# Swapping residues in an antibody against a TonB C-terminal domain protein

The target is a TonB C-terminal domain-containing protein from unclassified Candidatus Hydrogenedentes, possibly a single domain of it: MARTPVRAERSEAKIVERLPTELDVWGSLVQRKVERLWVVPGGIALDAEETTAEVSFVVDRDGNLVGDPIIIKHASDLRLGESGLRAILLAAPFPPLPESFARSQQRVVYGFSLHR

The starting binder is an antibody Fv: VH: QVQLVQSGGEVKKPGASVKVSCKASGYAFLNYGISWVRQAPGQGLEWMGWINGYSGSTNYEQKFQGRVTMTTDTSTGTAYMELRSLTSDDTAVYYCARWLILGSSGSTSSIMTVWGQGTTVTVSS VL: DIQLTQSPDSLAVSLGERATINCKSSQSLLNSDDKLNILAWYQQKPGQPPKLLIYWASKRRSGVPDRFSGSGSGTDFTLTISSLQAEDVAVYYCQQSLSLPPTFGGGTKVDIK

The two are predicted to dock like this:
Amino acid sequence: MARTPVRAERSEAKIVERLPTELDVWGSLVQRKVERLWVVPGGIALDAEETTAEVSFVVDRDGNLVGDPIIIKHASDLRLGESGLRAILLAAPFPPLPESFARSQQRVVYGFSLHR
Amino acid sequence: QVQLVQSGGEVKKPGASVKVSCKASGYAFLNYGISWVRQAPGQGLEWMGWINGYSGSTNYEQKFQGRVTMTTDTSTGTAYMELRSLTSDDTAVYYCARWLILGSSGSTSSIMTVWGQGTTVTVSS
Amino acid sequence: DIQLTQSPDSLAVSLGERATINCKSSQSLLNSDDKLNILAWYQQKPGQPPKLLIYWASKRRSGVPDRFSGSGSGTDFTLTISSLQAEDVAVYYCQQSLSLPPTFGGGTKVDIK
């Protein structure tokens, strides 16, 4: 007998670590790109109100990933973080950092959540 | 910085065993798998097996089934590969490599992004 | 098991010229779930471990120079070095990871002509 899939009522993918204010528009562009590419895994058990995985990555001035993204927080089902990592890899390269931004690189922490 | 550092080279006699260590750093060890790949002198790459860093589950290539054991020590972030009943055909450089995580499929997770420096095992009488 | 056949076994290319390496799979490497071809390319220089260049057939790993590109789908794949540099002298391997066991091609040695 096939297992009944667990139903999430809401999914959300967003930047969860505050960015410098100069990056507000840039952050919105990043979120739009990642949201289009995130395939939400089905069948994840929701034994709490919320389950979240987090992926950390670094972007250079041209929008390229610096090194590999890292899952820094897993949900109880590992497939959530893996789906997020895949979305980040597919989304790269990101939009370039604004020319006015002083740093050459920016760390991003991205959350991938399912809610009841 | 993600890094895999392997134990030093070894010289063994036929019939002996070898255990190679692979110390991981710079990432959450439990989040990734480790593959072991060997390369005989002048030859190509040969996948030996993998171990899931979280569950400890293993998958061995058929020719090594029964001779190889892959384990982890999660407290130190170290993977181990033990190969028993060595013959001269086992002379090779042995590599560990961390996976690129791609969904829940075990095979797609075994693309190897970071490699250890290699451990030379020489089996001679 | 899925067999990968690389061609040629070796090639020599003048500096600045294009090098083309082929990898043919005995079965399609297309993952139907996400439509990605689960094929990787590695570079191995003498005395060094392999280095991942390309995954999913065409996705260049961060830090890999733009002169490296991957293409192809299904059973036929190509690694192209658009302008060969001296540091590109190496053996190149394709690897499938669609099904167990993961398998490698036999390698292609690239030298300067």
């Amino acid at each position: 007998m096939a297992r009944t899939p667990v139903r999430a009522e809401r999914s959300e993918a967003k930047i969860v670590e505050r960015l410098p204010t100069e990056l507000d528009v840039w952050g919105s562009l990043v979120q739009r790109k990642v949201e289009r590419l995130w395939v939400v895994p089905g069948g994840i058990a929701l034994d709490a109100e919320e389950t979240t995985a987090e992926v950390s990555f670094v972007v250079d001035r041209d929008g390229n990933l610096v090194g590999d993204p890292i899952i820094i927080k897993h949900a109880s089902d590992l497939r959530l973080g893996e789906s997020g990592l895949r979305a980040i890899l597919l989304a790269a390269p990101f939009p370039p950092l604004p020319e006015s931004f002083a740093r050459s690189q920016q760390r991003v922490v991205y959350g991938f959540s399912l809610h009841r | 910085q993600v890094q895999l550092v392997q134990s030093g080279g070894e010289v063994k006699k036929p019939g002996a065993s070898v255990k190679v260590s692979c110390k991981a750093s710079g990432y959450a060890f439990l989040n990734y798998g480790i593959s072991w790949v060997r390369q005989a002198p002048g030859q190509g790459l040969e996948w030996m097996g993998w171990i899931n860093g979280y569950s400890g589950s293993t998958n061995y290539e058929q020719k090594f089934q029964g001779r190889v054991t892959m384990t982890t020590d999660t407290s130190t972030g170290t993977a181990y590969m033990e190969l028993r009943s060595l013959t001269s055909d086992d002379t090779a450089v042995y590599y560990c490599a961390r996976w690129l995580i791609l969904g829940s499929s075990g095979s797609t997770s075994s693309i190897m992004t970071v490699w250890g420096q290699g451990t030379t095992v020489t089996v001679s009488s | 098991d899925i067999q990968l056949t690389q061609s040629p076994d070796s090639l020599a290319v003048s500096l600045g010229e294009r090098a083309t390496i082929n990898c043919k799979s005995s079965q399609s490497l297309l993952n139907s779930d996400d439509k990605l071809n689960i094929l990787a390319w590695y570079q191995q220089k003498p005395g060094q471990p392999p280095k991942l260049l390309i995954y999913w057939a065409s996705k260049r790993r961060s830090g890999v120079p733009d002169r490296f590109s991957g293409s192809g789908s299904g059973t036929d794949f190509t690694l192209t070095i658009s302008s060969l540099q001296a540091e590109d002298v190496a053996v190149y391997y394709c690897q499938q990871s669609l099904s167990l066991p993961p398998t490698f091609g036999g390698g292609t040695k690239v030298d300067i002509k």

The site is a helical stretch, where charged Glu82 and Arg86 sit among hydrophobic Leu85, Leu89 and Leu90, together with a neighbouring segment from Leu65 to His74 that includes Asp68. At the start, CDR-H3, CDR-L1 and CDR-L2 lie against the helix, while VH Arg98 and VL Arg61 form salt bridges with Asp68.

Binder residues are marked VH or VL and numbered sequentially along each chain; unmarked residues belong to the target. The structures and binding changes here all come from computation, not experiment. Each design is compared with the parent, the best design so far.

1. Swapping VH tyrosine 32 to phenylalanine in CDR-H1 is predicted to improve binding. The tyrosine only grazes Pro69, Ile70 and Ile71, and the phenylalanine makes no lasting contact, so the benefit of removing the hydroxyl is probably indirect. VH Tyr27 now packs against Ile70 and VH Thr113 hydrogen-bonds to Asp68, although VH Asn31 loses its bond to His74. This design becomes the parent.

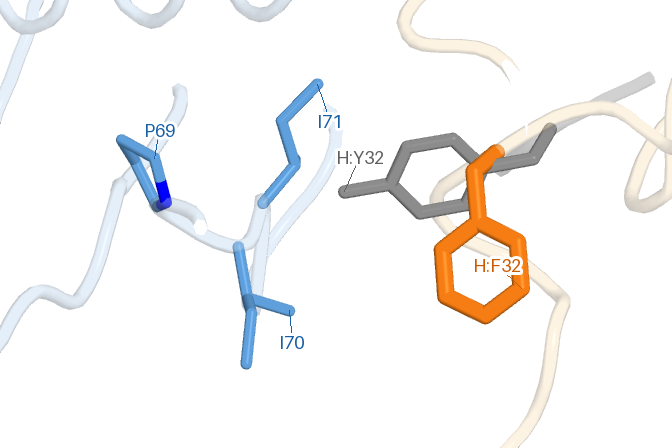
VH tyrosine 32 (gray, old) to phenylalanine (orange, new), with the target's Pro69, Ile70 and Ile71 in blue. The close-ups each come from a single predicted structure, whose polar contacts are dashed; the text goes by what most predictions agree on, which may be fewer bonds.

2. Together, VH asparagine 31 to phenylalanine, VH asparagine 52 to phenylalanine and VH isoleucine 101 to serine are predicted to impair binding severely. The variant cannot be placed reliably on the target, so its contacts are unknown. In the parent, VH Asn31 bonds to the backbone of Ile71 and VH Ile101 rests against Glu82. Losing either could matter, as could added bulk near Leu78.

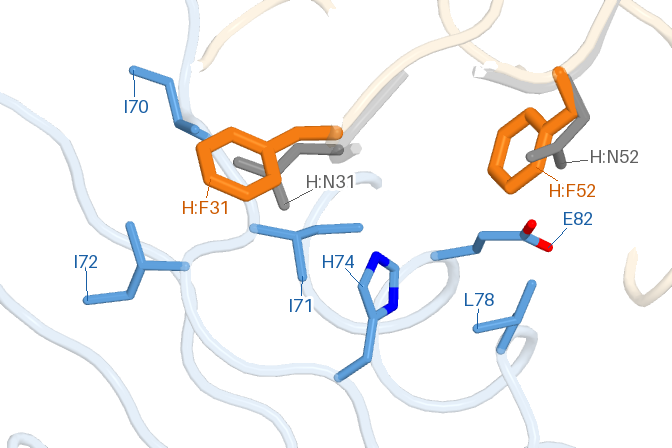
VH asparagines 31 and 52 to phenylalanine, overlaid on the parent's pose near Ile70, Ile71, His74 and Leu78.

3. VH tyrosine 27 to isoleucine, VH leucine 30 to histidine and VL tryptophan 56 to tyrosine leave predicted binding about the same, and the parent stays. VH Ile27 still meets Ile70, while VH His30 drops a backbone bond to His74. The smaller ring of VL Tyr56 keeps Arg86 and Leu90 but gives up Leu89, which VL Tyr55 picks up, perhaps in compensation.

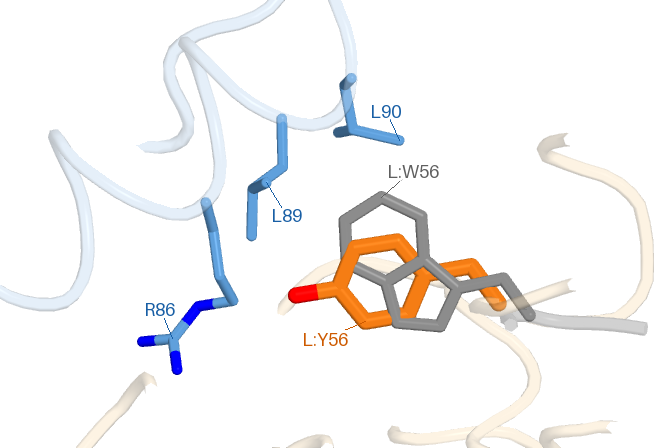
VL tryptophan 56 to tyrosine, with Arg86, Leu89 and Leu90.

4. VH leucine 100 to isoleucine, in CDR-H3, is predicted to impair binding greatly. Leucine touches Asp68 and Leu85, whereas isoleucine keeps only Leu85. The pose shifts and VH Thr113 lets go of Asp68. Isoleucine branches closer to the backbone, which may fit poorly in this parent.

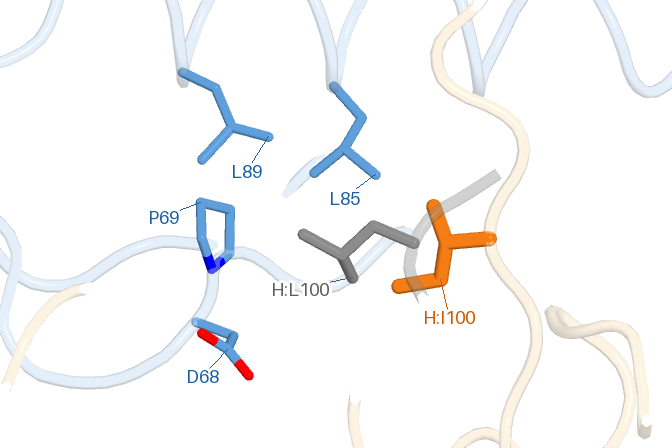
VH leucine 100 to isoleucine, with Asp68, Pro69, Leu85 and Leu89.

5. Combining VH asparagine 31 to lysine, VL aspartate 34 to threonine and VL isoleucine 38 to glutamate is predicted to improve binding. VH Lys31 bonds to the backbone of Ile72, where asparagine used Ile71. In CDR-L1, VL Thr34 gives up the salt bridge to Arg86 but still packs there, joined by VL Leu36, which leaves Leu90. VL position 38 has no stable contact before or after. No swap can be credited alone, and all three carry forward.

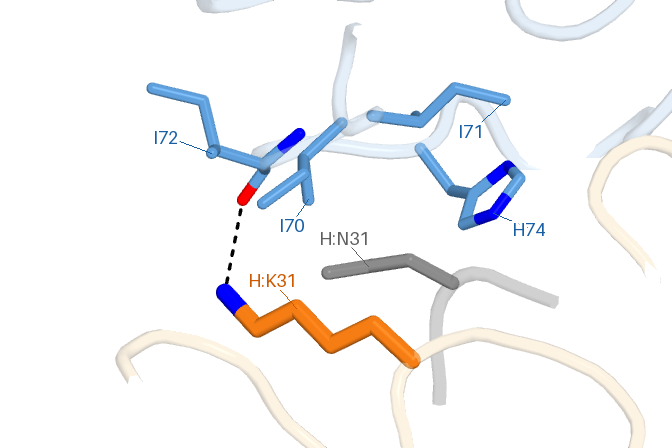
VH asparagine 31 to lysine, with Ile70, Ile71, Ile72 and His74.

6. With VH serine 57 to asparagine, predicted binding is essentially unchanged. Neither small polar residue engages the target from this CDR-H2 position, and the swap is not kept.

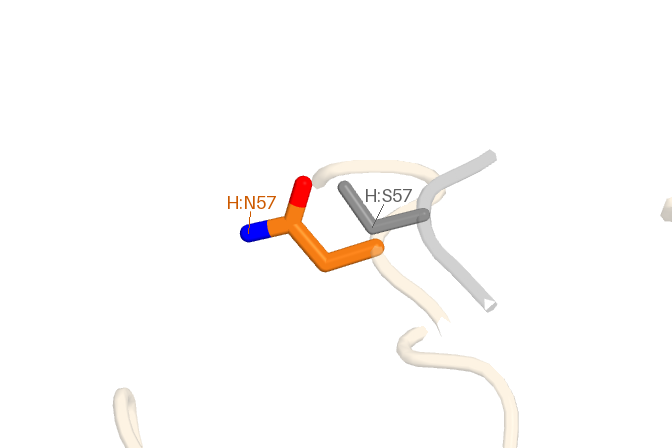
VH serine 57 to asparagine, with no target residue near enough to draw.

7. VH serine 105 to tyrosine and VH threonine 108 to serine make little difference to predicted binding. The new ring merely brushes Leu78, and VH position 108 stays out of contact, so the parent stands.

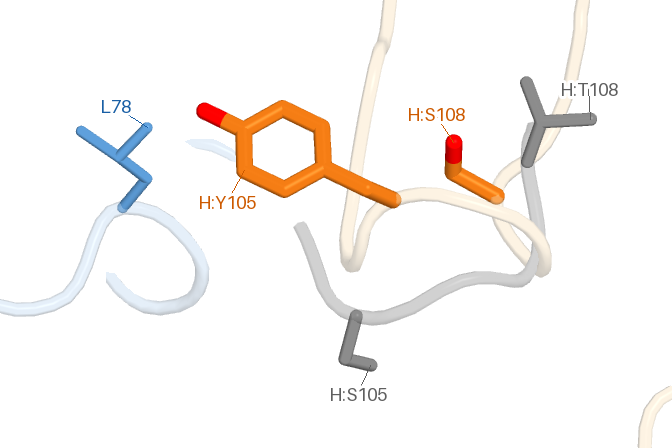
VH serine 105 to tyrosine and VH threonine 108 to serine, with Leu78.

8. VH leucine 100 to isoleucine returns with VH glycine 106 to serine and VH serine 107 to proline, and predicted binding holds level. Here isoleucine keeps leucine's contacts with Asp68, Leu85 and Leu89, while the other two positions stay off the target. The newer parent or an altered loop shape may accommodate the branch that design 4 did not. The swaps are not adopted.

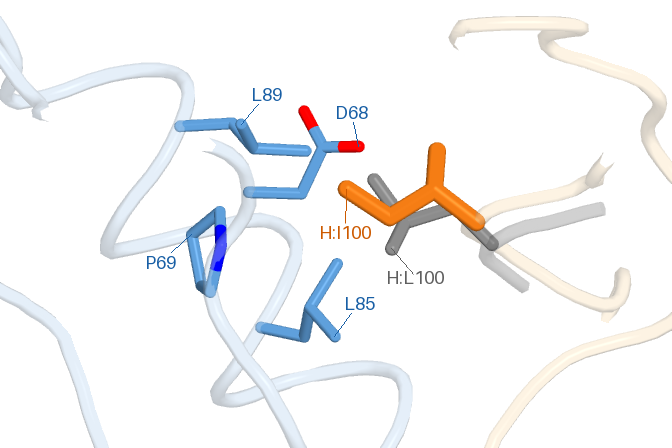
VH leucine 100 to isoleucine, beside Asp68, Pro69, Leu85 and Leu89.

9. VH leucine 100 to isoleucine, now with VH glycine 103 to asparagine and VL leucine 98 to tyrosine, is predicted to impair binding. VH Ile100 retains only Leu85, VH Asn103 loses glycine's backbone bond to Glu82, and VL position 98 remains out of contact. Isoleucine's loss of Asp68 echoes design 4 and may contribute.

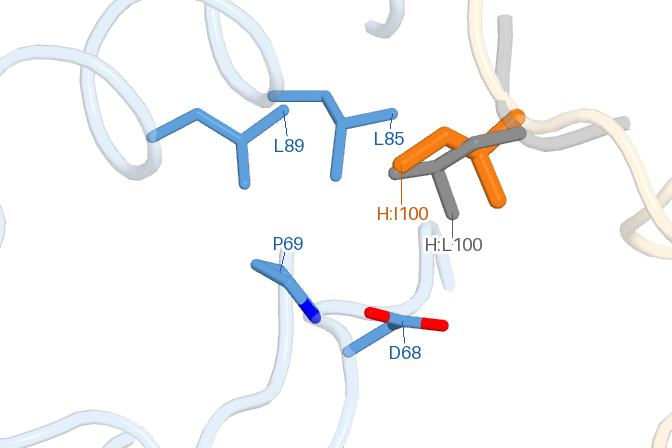
VH leucine 100 to isoleucine, shown with Asp68, Pro69, Leu85 and Leu89.

10. A design with VH leucine 102 to glutamate, VH glycine 103 to arginine and VL leucine 36 to phenylalanine is predicted to impair binding sharply. VH Arg103 preserves the backbone bond to Glu82, but VH Glu102 brings a negative charge near that same acid. VL Phe36 leans on Leu90 instead of Arg86. Charge repulsion and displaced packing are both plausible causes.

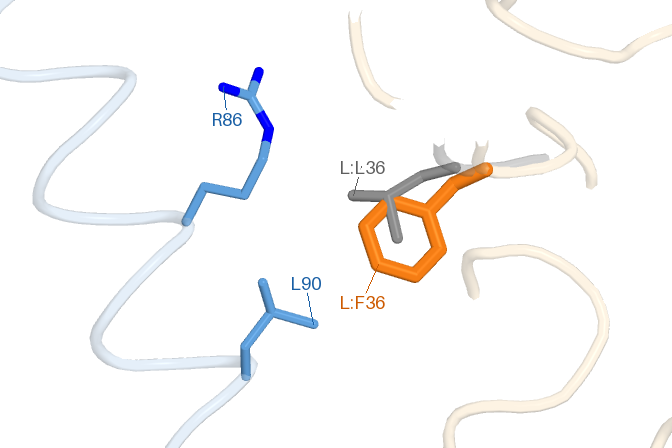
VL leucine 36 to phenylalanine, with Arg86 and Leu90.

11. Pairing VH lysine 31 to valine with VL tryptophan 56 to leucine is predicted to impair binding heavily. No trustworthy pose emerges, so any explanation rests on the parent. Valine's side chain cannot hydrogen-bond to the Ile72 backbone, and leucine lacks the broad ring that spans Arg86, Leu89 and Leu90.

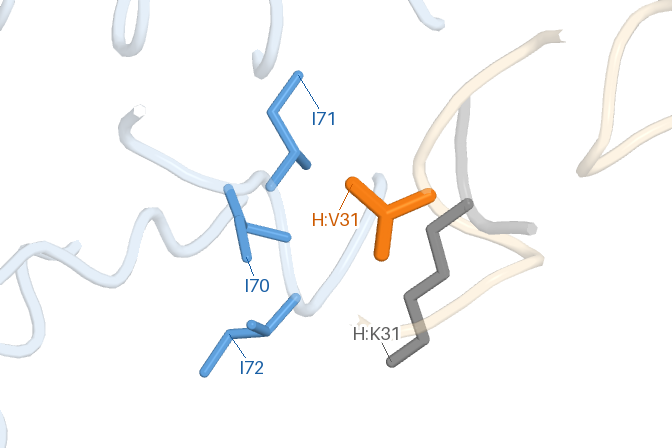
VH lysine 31 to valine, overlaid on the parent's pose with Ile70, Ile71 and Ile72.

12. Pairing VH isoleucine 101 to phenylalanine with VH serine 107 to proline is predicted to improve binding. VH Phe101 keeps Glu82 and Leu85 and extends to Arg86 and Leu89, taking over the latter from VH Leu100. A flat ring suits both leucines and the hydrocarbon stems of charged side chains. That packing is a likely explanation, though VH Pro107, which has no lasting contact, could help by stiffening the loop. Both swaps enter the parent.

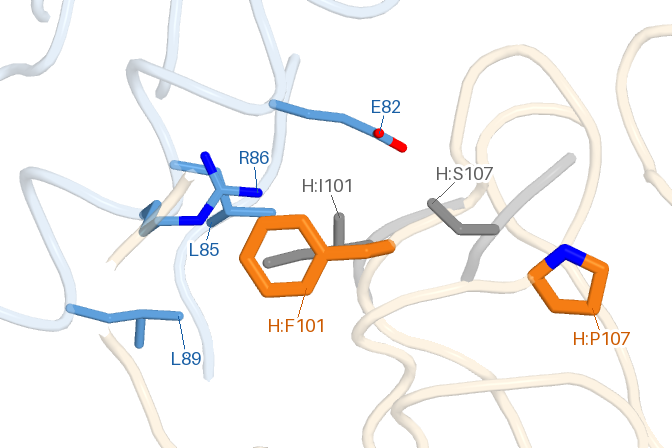
VH isoleucine 101 to phenylalanine and VH serine 107 to proline, with Glu82, Leu85, Arg86 and Leu89.

13. In CDR-H2, VH glycine 53 to proline is predicted to impair binding. Neither residue engages the target, yet VH Phe101 cedes Leu89 to VH Leu100, and the bonds from VH Leu102 to Glu82 and VH Thr113 to Asp68 disappear. Proline's restricted backbone may disturb the neighbouring CDR-H3.

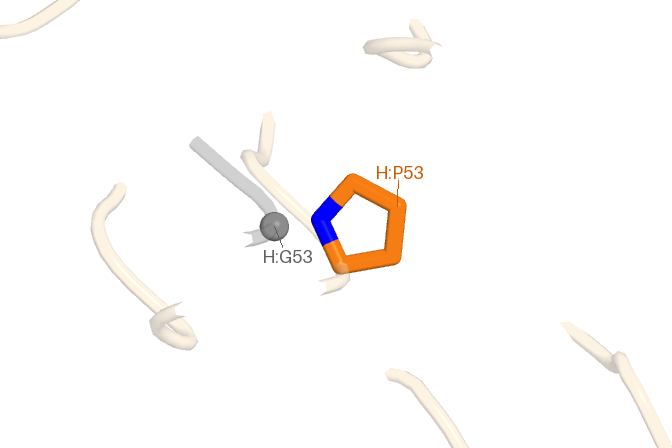
VH glycine 53 to proline, with no target residue within drawing range.

14. After VH tyrosine 54 to phenylalanine and VL lysine 59 to glutamine, predicted binding barely moves. VL Lys59 bonds to the backbones of Leu89, Leu90 and Ala92 at the helix end, while glutamine reaches only Leu89. Closer packing of VH Phe54 against His74 may offset that loss. The parent is retained.

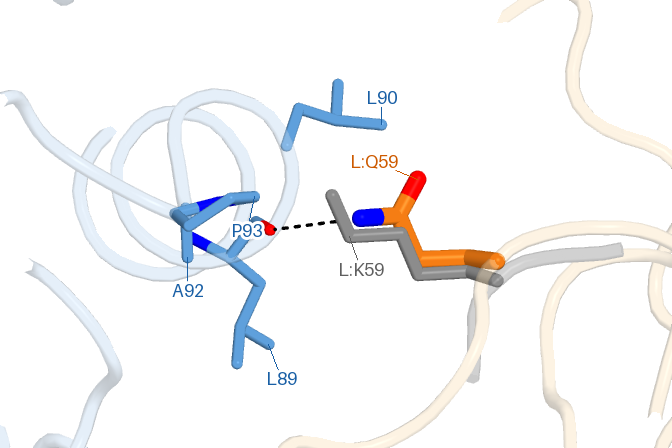
VL lysine 59 to glutamine, with Leu89, Leu90, Ala92 and Pro93.

15. On its own, VH glycine 103 to asparagine is predicted to leave binding much as it is, and it is not kept. The backbone bond from this position to Glu82 vanishes, so it seems dispensable here. That points toward the other swaps in design 9, although the parent differs.

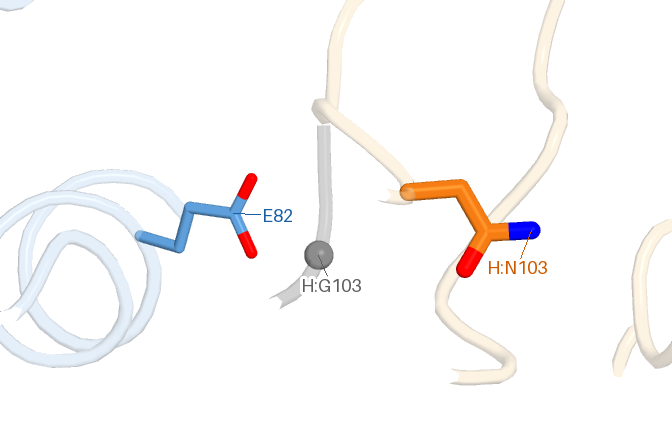
VH glycine 103 to asparagine, with Glu82.

16. VH phenylalanine 101 to tryptophan plus VH valine 114 to histidine is predicted to impair binding. The larger ring covers less of the helix, losing Arg86 and Leu89. VH His114, like valine, only skims Asp68, but VH Thr113 loses its bond there and VH Leu102 its bond to Glu82. Either bulkier residue could be unsettling the loop.

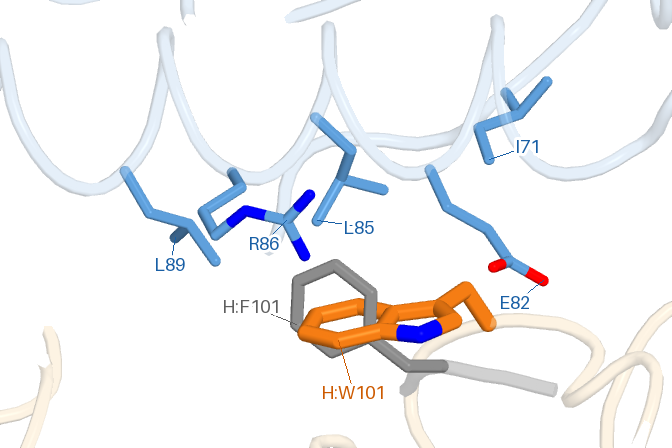
VH phenylalanine 101 to tryptophan, with Ile71, Glu82, Leu85, Arg86 and Leu89.

17. Swapping VH phenylalanine 101 to glutamate and VL lysine 59 to tyrosine is predicted to impair binding. VH Glu101 makes only glancing contact, and its charge probably suits neither Glu82 nor Leu85. VL Tyr59 still rests on Leu90 but makes none of lysine's backbone bonds. The two effects cannot be separated.

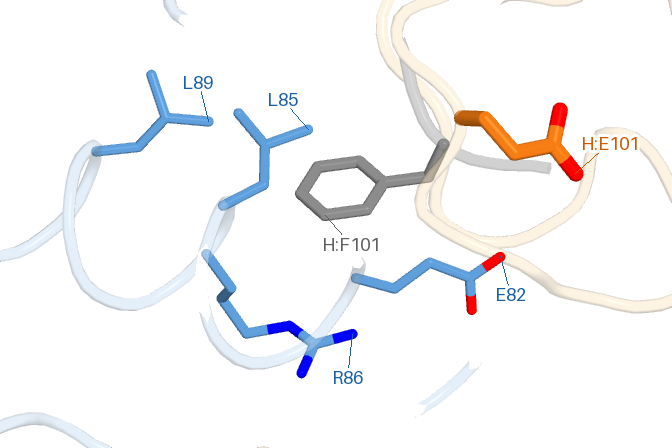
VH phenylalanine 101 to glutamate, with Glu82, Leu85, Arg86 and Leu89.

The best overall is design 12, predicted to bind far better than the start: VH: QVQLVQSGGEVKKPGASVKVSCKASGYAFLKFGISWVRQAPGQGLEWMGWINGYSGSTNYEQKFQGRVTMTTDTSTGTAYMELRSLTSDDTAVYYCARWLFLGSSGPTSSIMTVWGQGTTVTVSS VL: DIQLTQSPDSLAVSLGERATINCKSSQSLLNSDTKLNELAWYQQKPGQPPKLLIYWASKRRSGVPDRFSGSGSGTDFTLTISSLQAEDVAVYYCQQSLSLPPTFGGGTKVDIK

It carries VH Lys31, VH Phe32, VH Phe101, VH Pro107, VL Thr34 and VL Glu38, and its interface is modelled with confidence.

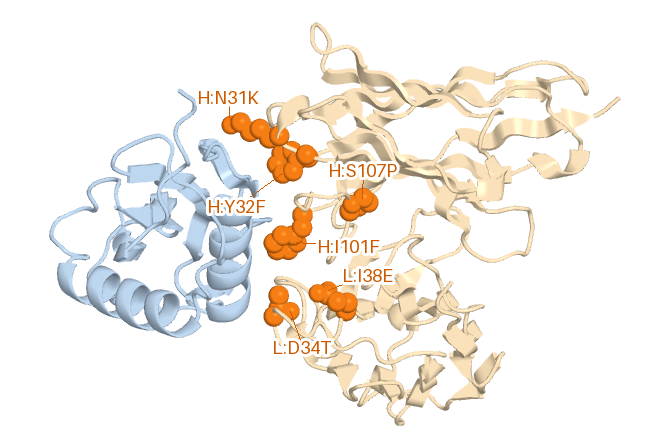
The final complex, with the target pale blue, the binder pale orange and side chains that differ from the start as orange spheres.

Against this target, the predictions favor hydrophobic cover along the helix from Glu82 to Leu90: phenylalanine at VH 101, leucine at VH 100 and an aromatic ring at VL 56. Arg86 can be met by packing from VL Thr34 and VL Leu36, without a salt bridge. Asp68 takes polar partners, namely VH Arg98, VL Arg61 and VH Thr113, and the backbone at the helix end suits a hydrogen-bond donor such as lysine or glutamine at VL 59. Just off the interface, phenylalanine is preferred to tyrosine at VH 32.

The predictions disfavor proline at VH 53 and, in most settings tried, isoleucine at VH 100. With less certainty, since these swaps come in combinations, they also argue against serine, glutamate or tryptophan at VH 101, an acid at VH 102 beside Glu82, hydrophobic residues at VH 31 and losing the ring at VL 56.